Side-chain choices in a minibinder against acyl-homoserine-lactone synthase

This site on acyl-homoserine-lactone synthase poses a mixed chemical problem: a binder has to satisfy backbone hydrogen-bonding groups while covering aromatic and aliphatic side chains interspersed with charged ones. All structures and binding outcomes here came from computation, and none was measured.

Target sequence: MNIIAGFQNNFSEGLYTKFKSYRYRVFVEYLGWELNCPNNEETRIQFDKVDTAYVVAQDRESNIIGCARLLPTTQPYLLGEIFPQLLNGMPIPCSPEIWELSRFSAVDFSKPPSSSSQAVSSPISIAILQEAINFAREQGAKQLITTSPLGVERLLRAAGFRAHRAGPPMMIDGYSMFACLIDV

Starting 68-residue binder: MKKKKFKRIITVLLILPVNVYDEELGDYVLYQAMAVDEDYKLRLFLLAENGRVYDVDKDGEYIEVEVR

A model of the two together, with the target as the first chain:
Amino acid sequence: MNIIAGFQNNFSEGLYTKFKSYRYRVFVEYLGWELNCPNNEETRIQFDKVDTAYVVAQDRESNIIGCARLLPTTQPYLLGEIFPQLLNGMPIPCSPEIWELSRFSAVDFSKPPSSSSQAVSSPISIAILQEAINFAREQGAKQLITTSPLGVERLLRAAGFRAHRAGPPMMIDGYSMFACLIDV
Amino acid sequence: MKKKKFKRIITVLLILPVNVYDEELGDYVLYQAMAVDEDYKLRLFLLAENGRVYDVDKDGEYIEVEVR
């Protein structure tokens, strides 16, 4: 398993093409979602820019088996724009020391569906999160922030990550959600 | 099991493996995906073997989603 993190323009053209195909396969082919974006990049309403960072995991055959997105909180990001209520009236983070983690996927199309594990505790999930932390640290970040289902906090701690609540959990559309801070 | 069209998804929070047999569905659930639809509502989808996709309604009932 090979994992790399970087800004969009730091990826080779070949790897970036595979990454775009992986996202298309996950979101369009597997989930049946229509992406109305003619420019093979994610739409601007999904917060992605040229300076967006990604974590990409590959197997030994160079197939992509997982990914995540990293956004500096000094620009618009998912928690700040869509779920600010999870901060319970605290100021929305806007700091070079805090980056948002989102679009986390550990879908491996090459493996049979016989594996049974908690999503955060899977080896691929742990490795992606650790690489996200390492990259964010290199950028000067002290924390990652992410919109998370409540059960993920316990799984992160069991895997040895330092997770904290930026605000109390809330029911949003029937799901118990919170703003999760992860120490870098 | 009822079938419904669902709203367009504008972003995804996470997609994680589950790989467990769900007795109520009578199906293997391979992944779960948490996403935001065009009305800015959270959705949880269960992605089953054989390409089936399920949503859960407010009463906790599984709803098979139309795949496109």

Each variant was built on the best design so far, called the template. Substituted positions always belong to the binder, and the residues they touch belong to the target.

1. The first variant had glutamine in place of Val18, a loop residue that grazed Ser117, and arginine in place of Tyr31, which lay against Tyr30 and Val107 from strand 3 and hydrogen-bonded to the Asp108 backbone. Its predicted binding was judged worse, and the template stayed. No reliable pose emerged. Lost aromatic packing is a plausible cause, but the substitutions were not separated.

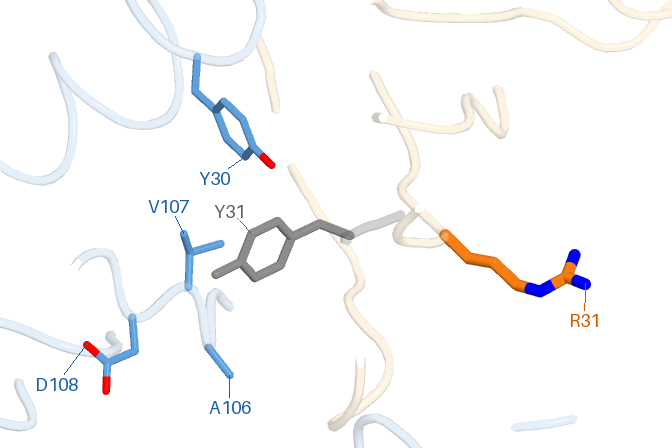
Arginine (orange) in place of Tyr31 (gray), overlaid on the template's pose, with target Tyr30, Ala106, Val107 and Asp108 in blue. The close-ups each come from a single predicted structure, whose polar contacts are dashed; the text goes by what most predictions agree on, which may be fewer bonds.

2. Tyrosine went in place of Ile9, a loop residue resting on target Trp33. Predicted affinity fell, so isoleucine was retained. The complex could not be modelled with confidence, and the larger ring may have been hard to fit beside the tryptophan.

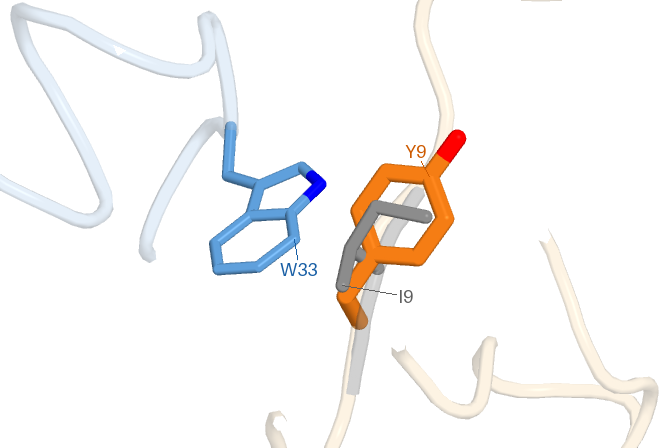
Tyrosine in place of Ile9, with target Trp33.

3. Lysine in place of Val67 altered a loop position with no consistent target contact. Computed affinity turned out far higher, and this became the template. Lys67 hydrogen-bonded to the backbone of target Tyr30 and leaned on Gly32, although binder Leu44 lost its backbone bond to Tyr175. The long, amine-tipped side chain probably reached a partner that valine could not.

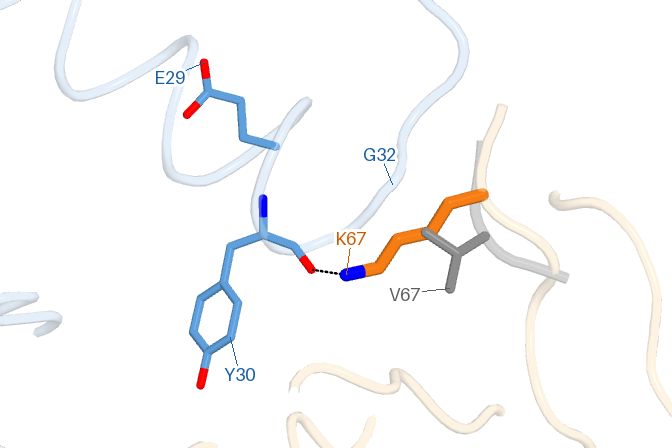
Lysine in place of Val67, with target Glu29, Tyr30 and Gly32.

4. Glutamate was tried in place of Leu42, which sat on strand 4 among target Phe83, Ile172, Asp173 and Met177, its backbone bonded to Asp173. Predicted binding was judged far worse, and leucine stayed. There was no trustworthy pose, but burying a carboxylate in a greasy patch beside another acid would likely be costly.

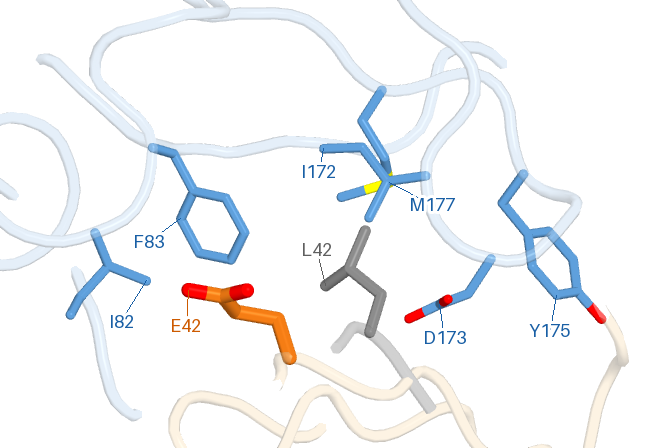
Glutamate in place of Leu42, with target Phe83, Ile172, Asp173 and Met177.

5. On strand 1, glutamine went in place of Leu16, which contacted Phe104 and Ala119. Modelled affinity fell sharply, leaving the template as it was. Gln16 only brushed Ala119 and Val120, while binder Tyr31 and Lys67 lost their hydrogen bonds to the target backbone. Leucine's nonpolar packing apparently helped seat the wider interface.

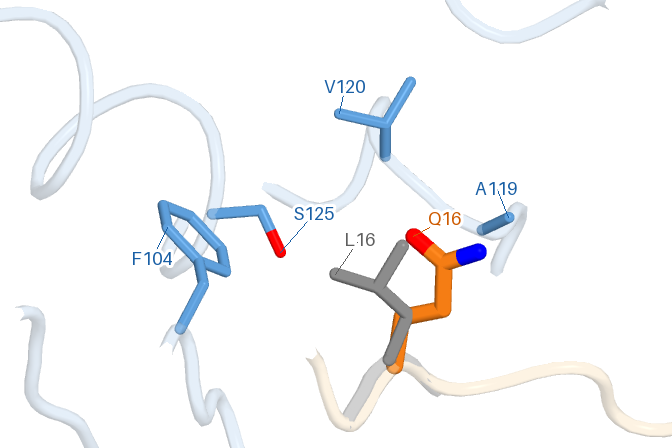
Glutamine in place of Leu16, with target Phe104, Ala119, Val120 and Ser125.

6. Aspartate in place of Val56 changed a strand 5 residue whose backbone hydrogen-bonded to Tyr175. Predicted affinity came out far lower, and the variant was dropped. It gave no dependable pose, and a backbone contact does not explain the loss. Aspartate's poor strand propensity may have unsettled the binder's own sheet.

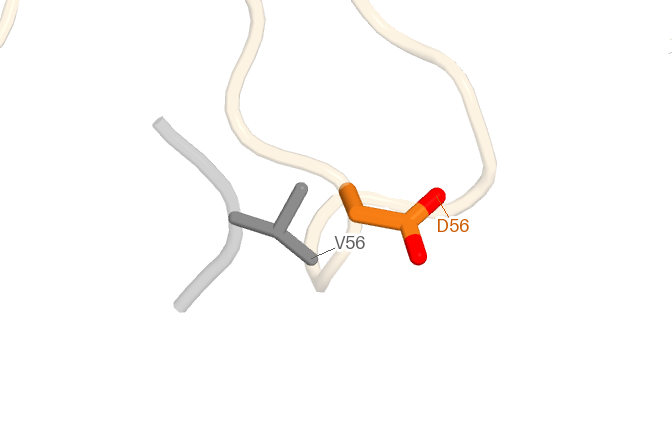
Aspartate in place of Val56, overlaid on the template's pose, with no target residue near enough to draw.

7. Aspartate was also tried in place of Ile15, which touched Phe27, Ser105 and Val107 from strand 1 and paired backbone to backbone with Phe104 and Ala106. Its computed binding was far worse, so isoleucine remained. The binder could not be placed reliably. A charge here presumably sacrificed hydrophobic packing and disturbed the backbone pairing.

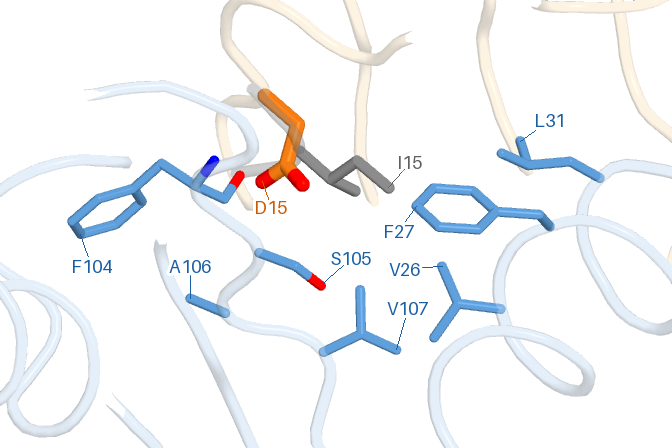
Aspartate in place of Ile15, overlaid on the template's pose, with target Phe27, Phe104, Ser105, Ala106 and Val107.

8. The same strand received aspartate in place of Thr11, which lay against Leu78. Predicted affinity rose, and the substitution was carried forward. Asp11 kept that contact and formed a salt bridge with target Arg69, while binder Val12 gained packing against Arg103 and binder Val36 against Ile82. Here the carboxylate had a positive partner, which probably repaid the cost of shedding water.

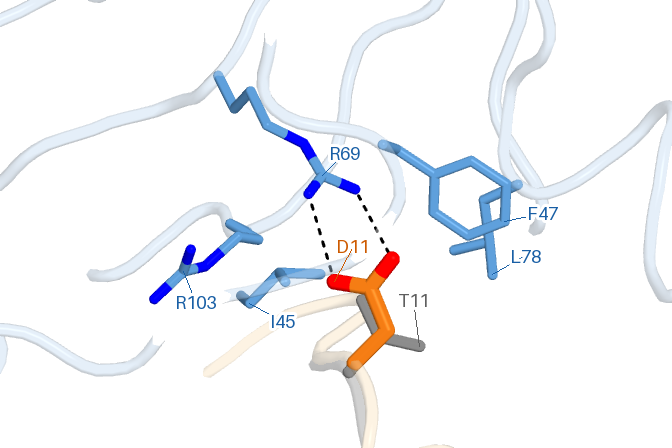
Aspartate in place of Thr11, with target Arg69, Leu78 and Arg103.

9. Leucine in place of Phe6 modified another loop residue lying on Trp33. Expected affinity was essentially unchanged, and the template kept phenylalanine. Leucine touched the same tryptophan, suggesting that this contact did not need an aromatic ring.

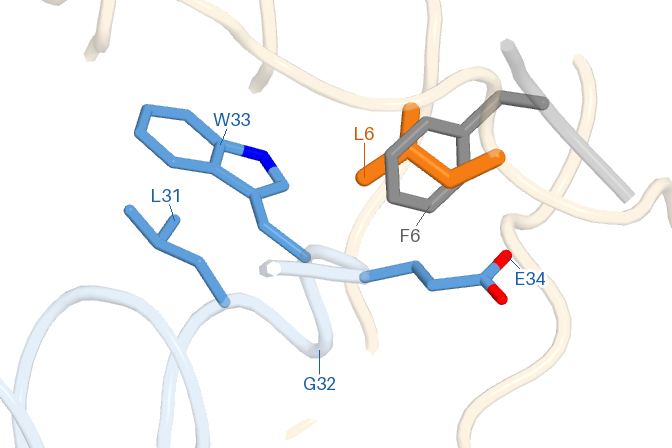
Leucine in place of Phe6, with target Leu31, Gly32, Trp33 and Glu34.

10. Aspartate went in place of Leu14, the strand 1 neighbor of target Pro149. Predicted binding was judged about equivalent, so the template stood. Asp14 met Phe104 instead, and the backbone of binder Val18 gained a hydrogen bond to Gln118. These gains may have offset the lost proline contact.

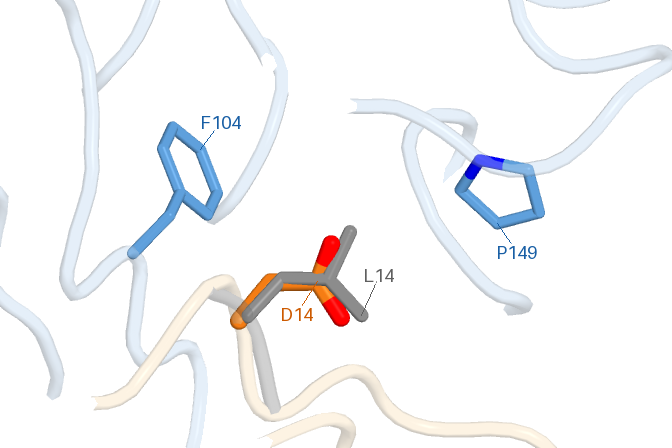
Aspartate in place of Leu14, with target Phe104 and Pro149.

11. This variant combined aspartate in place of Asn19 with leucine in place of Tyr31. On strand 2, Asn19 had touched Pro113 and Ser114 and bonded to the Pro113 backbone. Tyr31 had contacted target Tyr30, Val107 and Pro113 and bonded to the Asp108 backbone. Modelled affinity fell steeply, and neither substitution was kept. The binder shifted, leaving Asp19 without a stable contact and Leu31 just grazing Pro149. Binder Pro17 and Leu30 came away from Pro113, and strand 1 exchanged some contacts. Neither new side chain can donate the original hydrogen bond, so either could have contributed.

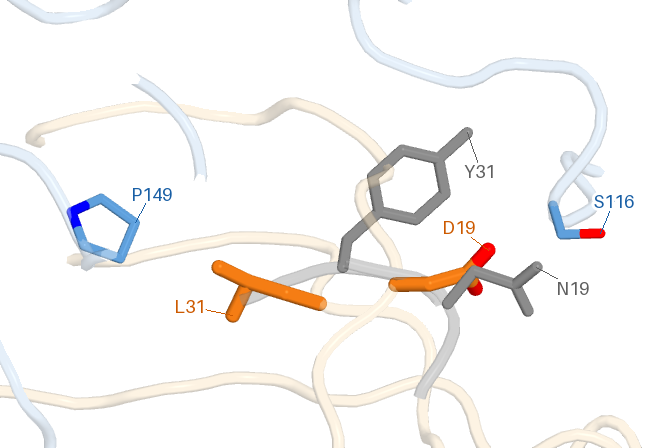
Leucine in place of Tyr31 and aspartate in place of Asn19, with the template overlaid on the variant's pose, near target Ser116 and Pro149.

12. Phenylalanine in place of Leu14, which touched Pro149, came with histidine in place of Arg43, a strand 4 residue lacking a regular target partner. Computed affinity turned out higher, and both entered the template. Phe14 spanned Phe104 and Pro149, whereas His43 only skimmed Tyr175. Binder Ile15 gained Val26, although the Tyr31 hydrogen bond, the packing of Val12 against Arg103 and a salt bridge from Lys41 to Asp173 were lost. The ring's broader coverage is an appealing explanation, but neither substitution was tested alone.

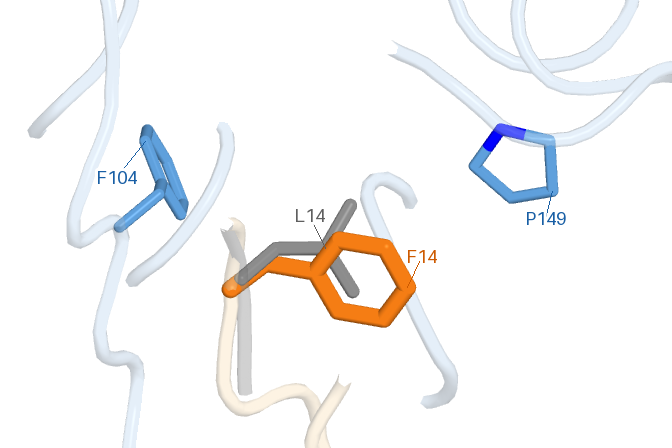
Phenylalanine in place of Leu14, with target Phe104 and Pro149.

13. Asparagine was put in place of Ile9, still resting on Trp33. Predicted binding was comparable to the template's, which was retained. Asn9 preserved the contact, and binder Met34 picked up Pro149. Taken with the tyrosine variant, this suggested that size mattered more than polarity here.

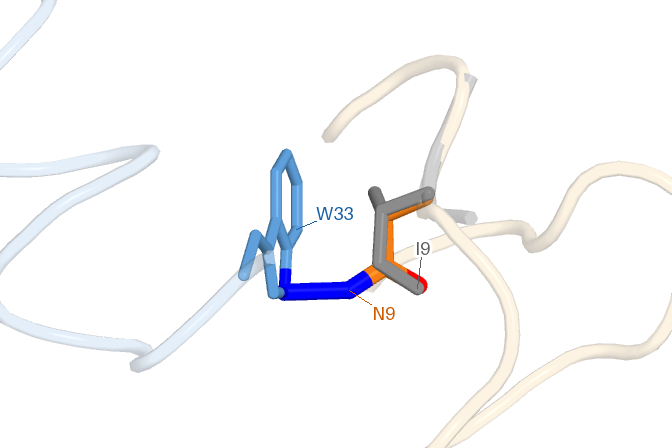
Asparagine in place of Ile9, with target Trp33.

14. Strand 1 took phenylalanine in place of Ile10, which lightly touched Ile45, Ile82 and Arg103, and isoleucine in place of Val12, which contacted Phe27 and Trp33 and paired with the Arg103 backbone. Predicted affinity held roughly steady, and the pair was not adopted. Phe10 settled against Gln46, Phe47 and Ile82, while Ile12 added packing against Arg103. Losses elsewhere, including binder Val36 with Ile82 and binder Arg68 with Glu34, may have cancelled the gains.

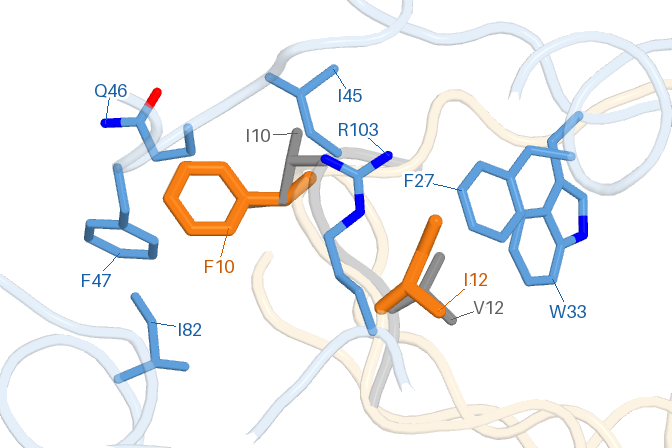
Phenylalanine in place of Ile10 and isoleucine in place of Val12, with target Phe27, Trp33, Gln46, Phe47, Ile82 and Arg103.

15. Tryptophan in place of Tyr40 and serine in place of Leu44 altered strand 4 residues lying against Ile82 and Tyr175, respectively. Computed affinity came out far lower, and both were discarded. Each new residue kept its partner, and Ser44 added a backbone hydrogen bond to Tyr175. Packing elsewhere was reshuffled, with binder Asp11 losing Leu78, but the contacts did not clearly explain so large a drop.

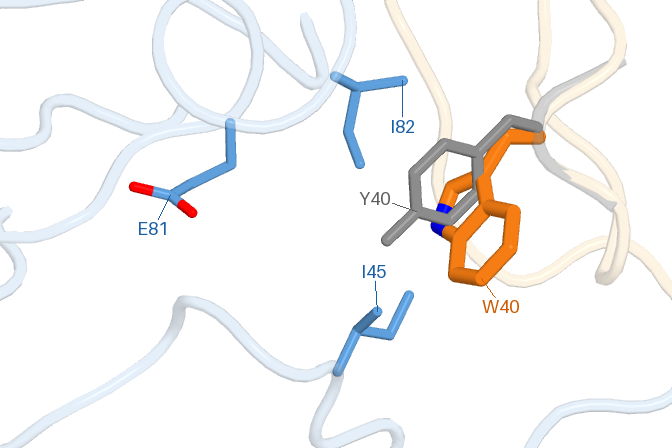
Tryptophan in place of Tyr40, with target Ile45, Glu81 and Ile82.

The best design overall was variant 12, carrying Asp11, Phe14, His43 and Lys67. It had a confidently modelled interface and was predicted to bind far better than the start.

Final sequence: MKKKKFKRIIDVLFILPVNVYDEELGDYVLYQAMAVDEDYKLHLFLLAENGRVYDVDKDGEYIEVEKR

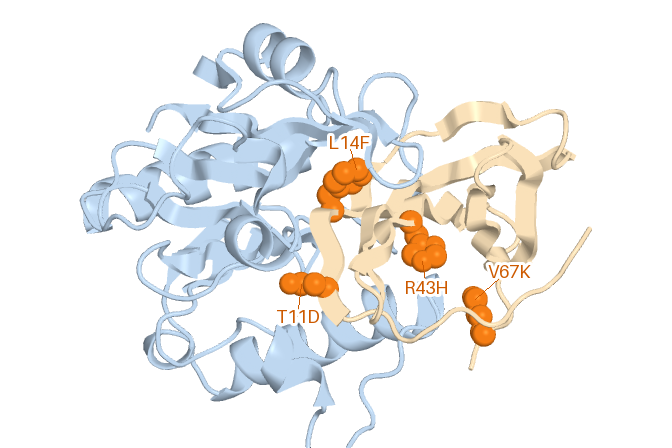
The final complex, with the target pale blue, the binder pale orange and side chains that differ from the start as orange spheres.

The predictions favor a binder whose first strand pairs with the backbone of target Arg103, Phe104 and Ala106, with hydrophobic side chains at binder positions 15 and 16. They favor an acid at 11, which in the final model bridged both Arg69 and Arg103. Position 14 tolerated aspartate, but did best as phenylalanine accompanied by His43. Beyond that strand, the models prefer leucine at 42 and lysine at 67, although the lysine's contacts did not persist in the final model. Binder Asn19 with Tyr31, and Tyr40 with Leu44, are worth keeping on the evidence of paired substitutions. Positions 6, 10 and 12 accepted other nonpolar residues. The predictions argue against acids at 15, 42 and 56, a polar side chain at 16, and a bulky ring at 9.